# A nanobody against a Nitrospirota globin domain

The target is a globin domain-containing protein from Nitrospirota, and the sequence shown may be one domain of it. The site is a mainly helical surface that mixes hydrophobic side chains with histidines and charged residues.

Target sequence: MPIRDVIASYGRCCVHPAFFDRFYEIFLASDPVIRPMFARTNFAKQKALLREGVSMLLMHLEGKPVGTACLDRIAETHSPKRMNVTARLYELWITSLVKTIKEFDGECTPEVEAEWRRALHAGVHYLMMQGVKAA

Starting nanobody: QVQLQESGGGLVQPGGSLRLSCAASGSISSSFYMGWYRQAPGKQREQVATIFREGIAFYADSVKGRFTISRDNAKNTVYLQMNSLKPEDTAVYYCNAVRLDESYEDSESWGQGTQVTVSS

Folding the sequences together gives this model.
Amino acid sequence: MPIRDVIASYGRCCVHPAFFDRFYEIFLASDPVIRPMFARTNFAKQKALLREGVSMLLMHLEGKPVGTACLDRIAETHSPKRMNVTARLYELWITSLVKTIKEFDGECTPEVEAEWRRALHAGVHYLMMQGVKAA
Amino acid sequence: QVQLQESGGGLVQPGGSLRLSCAASGSISSSFYMGWYRQAPGKQREQVATIFREGIAFYADSVKGRFTISRDNAKNTVYLQMNSLKPEDTAVYYCNAVRLDESYEDSESWGQGTQVTVSS
Repeated sequence: MPIRDVIASYGRCCVHPAFFDRFYEIFLASDPVIRPMFARTNFAKQKALLREGVSMLLMHLEGKPVGTACLDRIAETHSPKRMNVTARLYELWITSLVKTIKEFDGECTPEVEAEWRRALHAGVHYLMMQGVKAA
Repeated sequence: QVQLQESGGGLVQPGGSLRLSCAASGSISSSFYMGWYRQAPGKQREQVATIFREGIAFYADSVKGRFTISRDNAKNTVYLQMNSLKPEDTAVYYCNAVRLDESYEDSESWGQGTQVTVSS
């Protein structure tokens, strides 16, 4: 049930062409360390990757194998030796994404926001647990 | 580098309760992700409970509804409240923290462990 509310909220955000533009505006401004990390980034490609990544995270939380396979690939590329940078990025990513969702989803109640935060943290938790298991 | 010290383990009868504490030598407010893991003799280490900096927690299926993780940033301490203890919960319990701002080599810290024994 709660995942369906998050999926509906995501759909409401994604109908706005500017949603992912606004996310990166917020994210790049969230901490001085972030903008330099994206200095050579093709943002058209990056926005497409983010759209796909959030979709796969939600599919994973629905128990769909395609979502889980995507998260497994992400976990492999986010090795434990980069955890410090990755942890900082994850927190800023979650915060920035929730902030953007609240701007674009007029139906984002405090309950929907809480379910978004739980969903995003569940995805990050899964990624981090894959790192521990690989060790 | 943050050092972690577990306490609160011991011997308890089935159905009893224990509260584990993990005291940090430095601030845990910059720890992104903290948790409790356990290892029984001859078994692999398993996640028991984890908690993100903003308080969202995740639990192993085997402990859901019985265990509660919490963090107190003012006291630099993470707790595991263990209720309705079962013999299957017998293990060494380890505290873990992953910090935001340290290099990879220093980002993860583990405590030495505290023994929990649940026996009739």

Both chains are numbered sequentially, without an antibody numbering scheme. Every structure and every effect on binding described here is computed, not measured. Each mutant is made from, and compared with, the best design so far, called the reference. All swaps are in the nanobody.

## The binder's contact with His125

Tyr33Phe/Ser103Asp gives a predicted gain and becomes the reference. In CDR1, Tyr33 hydrogen-bonds to the target's His125 and lies against Met128. Without the hydroxyl, Phe33 rests on His125 and Met129, a plausible setting for a nonpolar ring. In CDR3, Ser103 has no lasting contact, and Asp103 only grazes the target's Thr86. The pose also shifts, so neither swap can be credited alone.

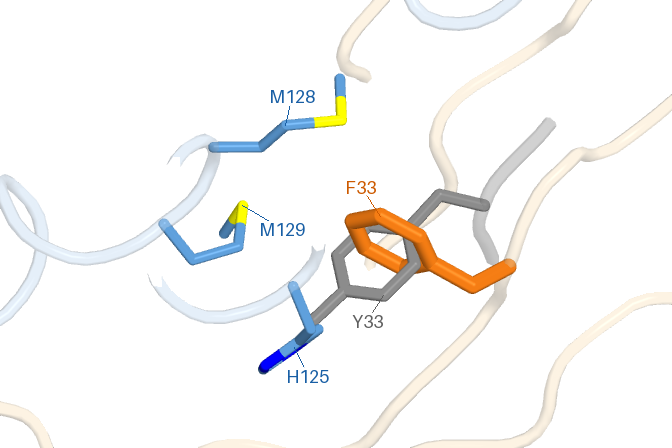
Tyr33Phe beside the target's His125, Met128 and Met129, with the old side chain gray, the new one orange and target residues blue. The close-ups each come from a single predicted structure, whose polar contacts are dashed; a bond that most other predictions lack is treated as absent in the text.

## CDR2 along the helical face

With Phe52Tyr/Arg53Asn, predicted affinity falls sharply, and no reliable pose emerges. In the reference, Phe52 sits against the target's His121 and His125, while Arg53 forms a salt bridge with the target's Glu91. The mutant adds a hydroxyl to a packed ring and removes a positive charge, and either could be costly.

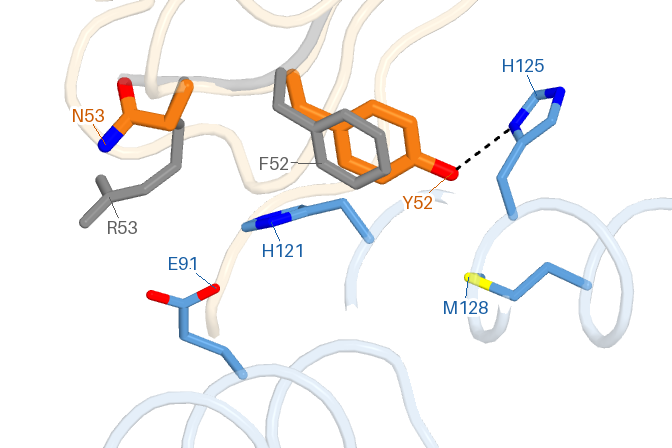
Phe52Tyr/Arg53Asn with the target's Glu91, His121, His125 and Met128.

Glu54Asn/Ala57Gly is computed to be unfavorable. Asn54 keeps the hydrogen bond that Glu54 makes to the target's His121, but Gly57 loses the backbone hydrogen bond from Ala57 to the target's Arg118. The binder's Phe58 also leaves Arg118 and His121 for His125. Glycine's flexibility may loosen this stretch, although the two swaps are not separated here.

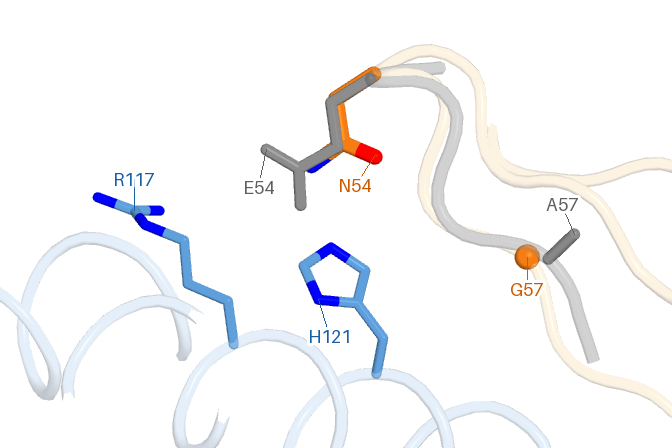
Glu54Asn/Ala57Gly with the target's Arg117 and His121.

Ala57Pro is predicted to be very harmful. The backbone bond to the target's Arg118 again disappears, the pose shifts, and the binder's Phe33 and Gln47 both lose the target's His125. Proline restricts backbone geometry and has no amide hydrogen, so it probably cannot support the arrangement that alanine allows.

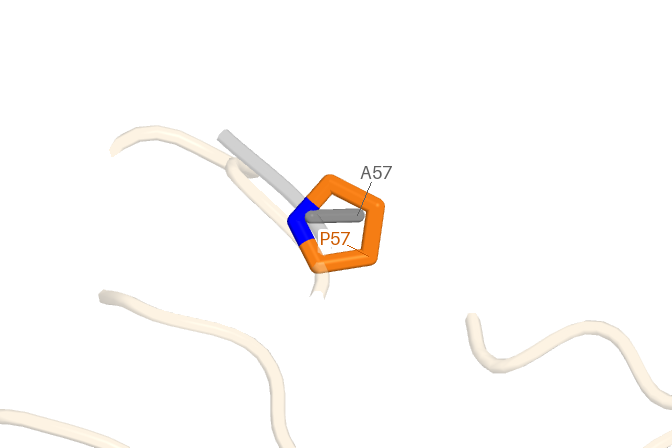
Ala57Pro, with no target residue near enough to be drawn.

Phe58Leu/Asp106Val produces a large predicted loss. Phe58 spans the target's Arg118, His121 and Ala122, whereas Leu58 gives up Arg118 and touches His125. In CDR3, Val106 reaches the target's Met128 and Val132, where Asp106 has no stable contact. These additions come with a shifted pose, in which the binder's Phe32 loses the target's Glu91 and its Ile56 loses Arg117. Either swap might drive the rearrangement.

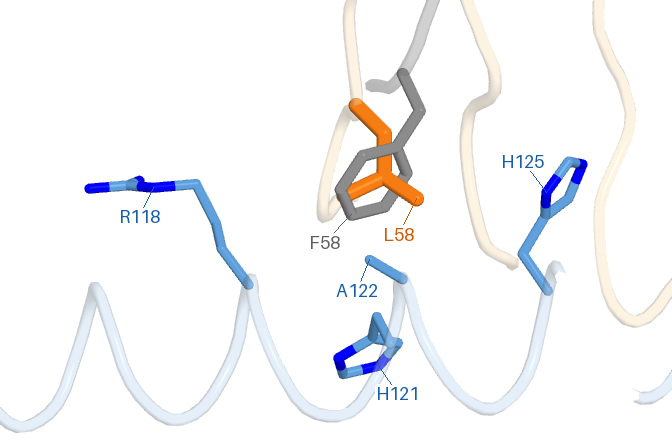
Phe58Leu with the target's Arg118, His121, Ala122 and His125.

## Aromatic side chains in CDR1 and CDR3

Phe32His/Phe33Val is computed to be strongly unfavorable and leaves the complex without a dependable pose. In the reference, Phe32 nestles among the target's Ala87, Tyr90, Glu91, Val124 and Met128, while Phe33 covers His125 and Met129. Histidine is more polar and valine much shorter, so together they probably weaken the hydrophobic center of the interface.

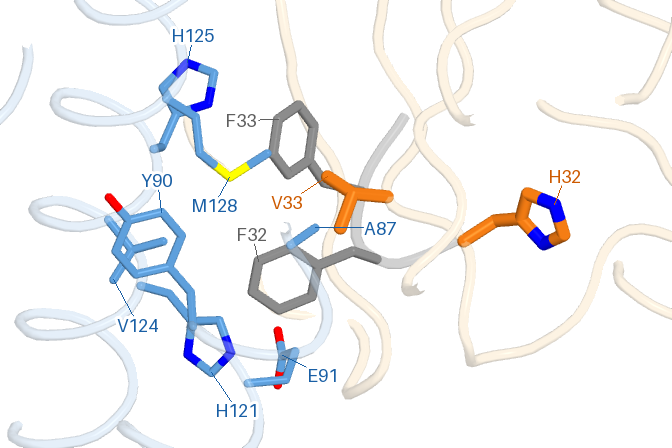
Phe32His/Phe33Val with the target's Ala87, Tyr90, Glu91, His121, Val124, His125 and Met128.

Predicted affinity falls with Tyr104Phe. In CDR3, Tyr104 only brushes the target's Val33, Asn84 and Thr86. Phe104 settles against the target's Asp31, Val33, Arg88, Leu89 and Leu92, and the binder's Asp106 gains contacts with Thr86 and Ala87. These contacts do not explain the loss, a reminder that touching more of the target need not improve a design.

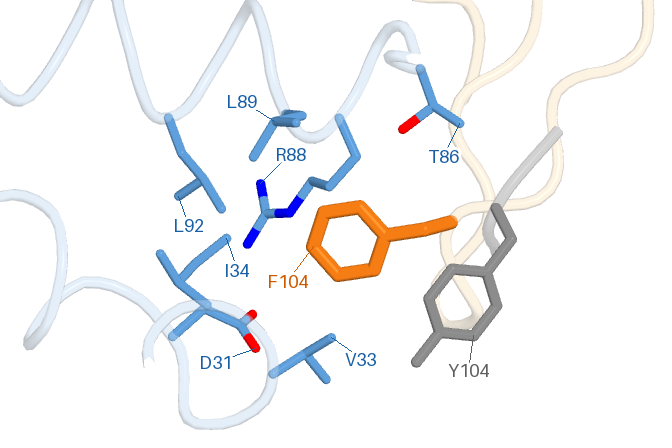
Tyr104Phe with the target's Asp31, Val33, Ile34, Thr86, Arg88, Leu89 and Leu92.

## The histidine pair

Phe52Leu/Arg99Lys brings a steep predicted loss, with no trustworthy pose. Leucine remains hydrophobic but lacks the flat ring that Phe52 lays against the target's His121 and His125. Arg99, in CDR3, makes only glancing contact with the target's Ala87, and lysine preserves its charge. The lost ring is a natural suspect, but Arg99 could matter for the shape of its own loop.

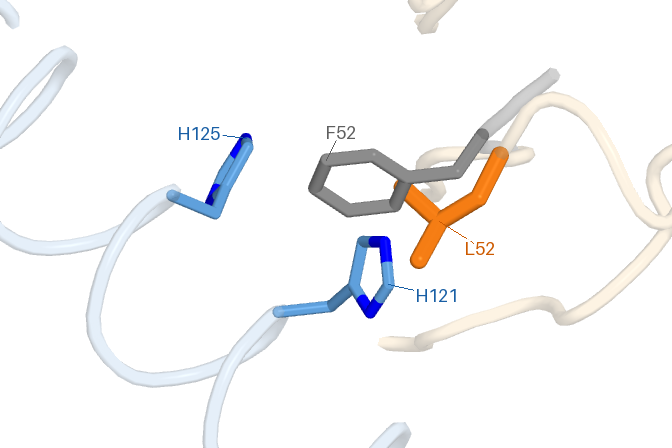
Phe52Leu, laid onto the reference pose, with the target's His121 and His125.

Thr50Ala/Arg99Lys is likewise predicted to be very harmful, and its pose is again uncertain. Thr50 in CDR2 both packs against and hydrogen-bonds to the target's His125, and alanine has no hydroxyl to offer. Because this mutant shares Arg99Lys with the previous one, that swap could contribute to both losses.

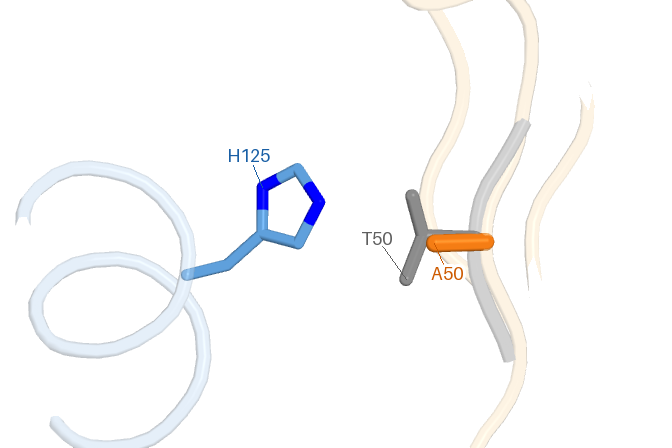
Thr50Ala, laid onto the reference pose, with the target's His125.

## Around Glu91

Arg53Asn alone causes a large predicted loss. The salt bridge to the target's Glu91 vanishes, and the short, neutral Asn53 finds no lasting partner. The binder's Glu54 now lies near Glu91, bringing two negative charges together. This swap could by itself account for the earlier result with Phe52Tyr/Arg53Asn, so the effect of Tyr52 remains unknown.

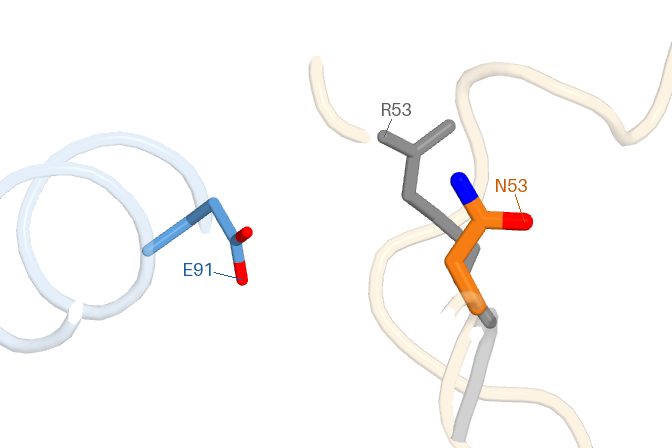
Arg53Asn with the target's Glu91.

Arg53His is also computed to be unfavorable, though less severely. His53 neither keeps the salt bridge nor makes another steady contact. Histidine is shorter than arginine and mostly uncharged at neutral pH, so both replacements suggest that the target's Glu91 needs a long, positive partner.

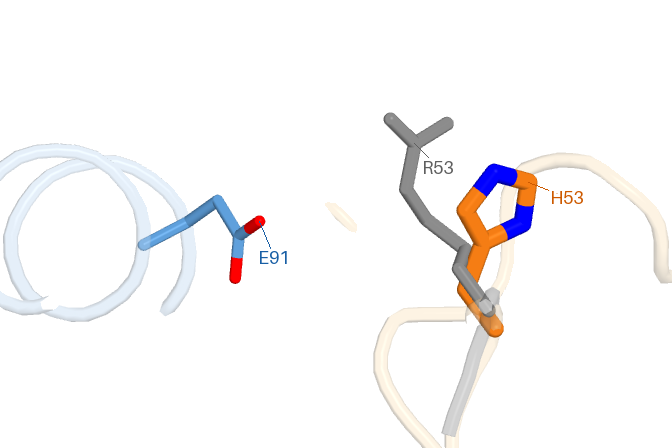
Arg53His with the target's Glu91.

For Phe32Tyr/Ile56Leu, predicted affinity drops steeply and no pose can be assigned with confidence. Tyrosine adds a hydroxyl to the ring that sits among the target's Ala87, Tyr90, Glu91, Val124 and Met128. Leucine changes the branching of Ile56, which lies against the target's Arg117, Arg118 and His121. One or both positions may demand a close fit.

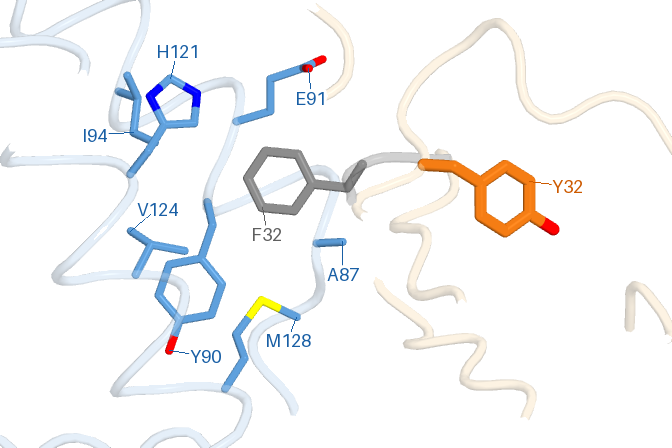
Phe32Tyr, laid onto the reference pose, with the target's Ala87, Tyr90, Glu91, Ile94, His121, Val124 and Met128.

## The flanks of CDR2 and CDR3

Ala57Gln is predicted to be helpful and is carried forward as the reference. Gln57 retains the backbone hydrogen bond to the target's Arg118, which glycine and proline both lose. Glutamine has ordinary backbone preferences, which may explain why it is tolerated, but no new contact accounts for its advantage over alanine.

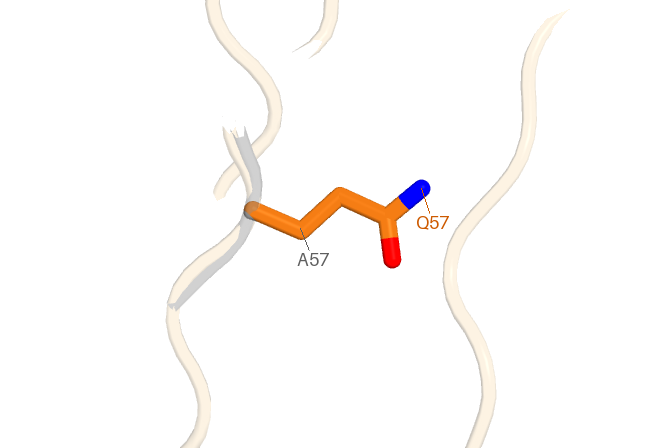
Ala57Gln, with no target residue close enough to appear.

Phe58Val/Glu105Gly gives a predicted loss. The small Val58 keeps only the target's Ala122, abandoning Arg118 and His121. The binder's Gln57 also loses its bond to Arg118, and its Phe52 loses His125. In CDR3, Glu105 has no persistent contact, and Gly105 merely skims the target's Asn84 and Thr86. As with leucine, the result suggests that position 58 benefits from a broad ring, although a second swap accompanies both tests.

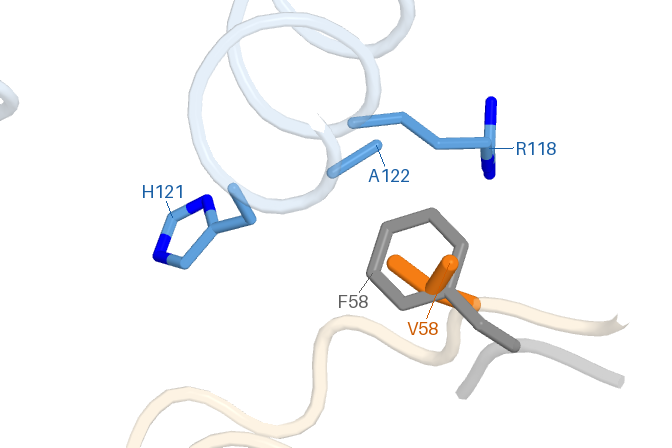
Phe58Val with the target's Arg118, His121 and Ala122.

Glu54Asn/Glu108Val is computed to be favorable and becomes the reference. In the preceding reference, Glu54 hydrogen-bonds to the target's His121 but also sits near the like-charged Glu91. Asn54 removes that charge and only grazes His121, while Val108 gives up the contact of Glu108 with the target's Met129. CDR3 meanwhile engages the target's Arg88, through a backbone-to-backbone hydrogen bond from Leu100 and a salt bridge from Asp101. Reduced repulsion and these new bonds may explain the gain, but neither swap is isolated, and Glu54Asn is part of a predicted loss when paired with Ala57Gly.

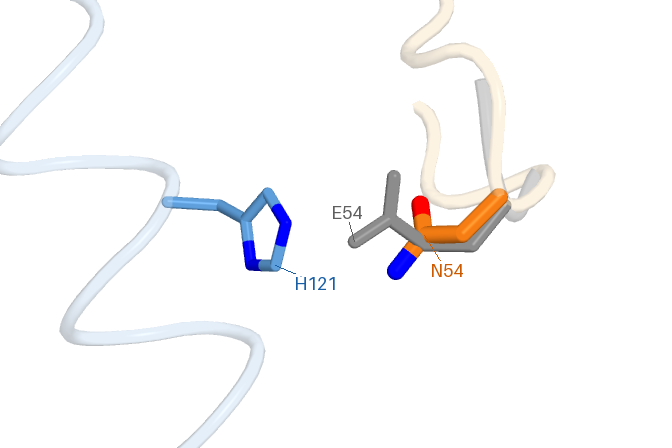
Glu54Asn with the target's His121.

## The assembled interface

The best design carries Tyr33Phe/Glu54Asn/Ala57Gln/Ser103Asp/Glu108Val. Its predicted gain over the starting nanobody is large, and its interface is modelled with confidence.

Final nanobody: QVQLQESGGGLVQPGGSLRLSCAASGSISSSFFMGWYRQAPGKQREQVATIFRNGIQFYADSVKGRFTISRDNAKNTVYLQMNSLKPEDTAVYYCNAVRLDEDYEDSVSWGQGTQVTVSS

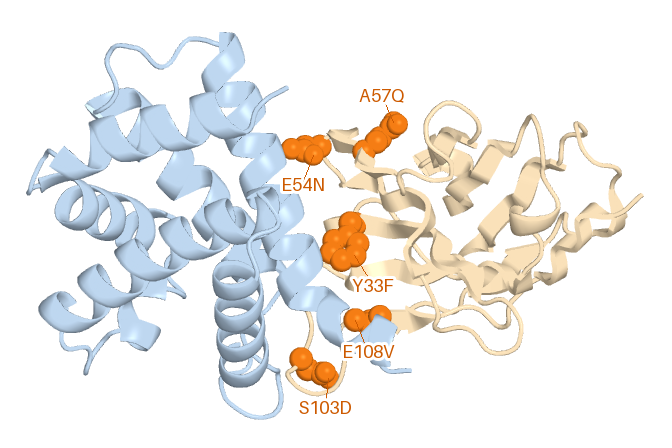
The whole final complex, with the target pale blue, the binder pale orange and side chains that differ from the start as orange spheres.

The predictions favor a binder that covers this helical face with aromatic rings. Phe32 occupies the patch around the target's Tyr90, Val124 and Met128, while Phe33, Phe52 and Phe58 line the surface from Arg118 to Met129, with Ile56 against Arg117 and His121. The binder's Thr50 and framework Tyr37 supply hydrogen bonds to the target's His125. Most evidence for these side chains comes from modelled contacts and paired swaps, so their individual contributions are uncertain.

Single swaps give firmer guidance: the predictions favor arginine at binder position 53 opposite the target's Glu91, glutamine at 57 with its backbone bonded to the target's Arg118, and tyrosine over phenylalanine at 104. More tentatively, they favor a neutral residue at 54 and the pairing of Leu100 and Asp101 with the target's Arg88. They argue against losing the charge at 53, placing proline or possibly glycine at 57, and shrinking the central rings or making them more polar.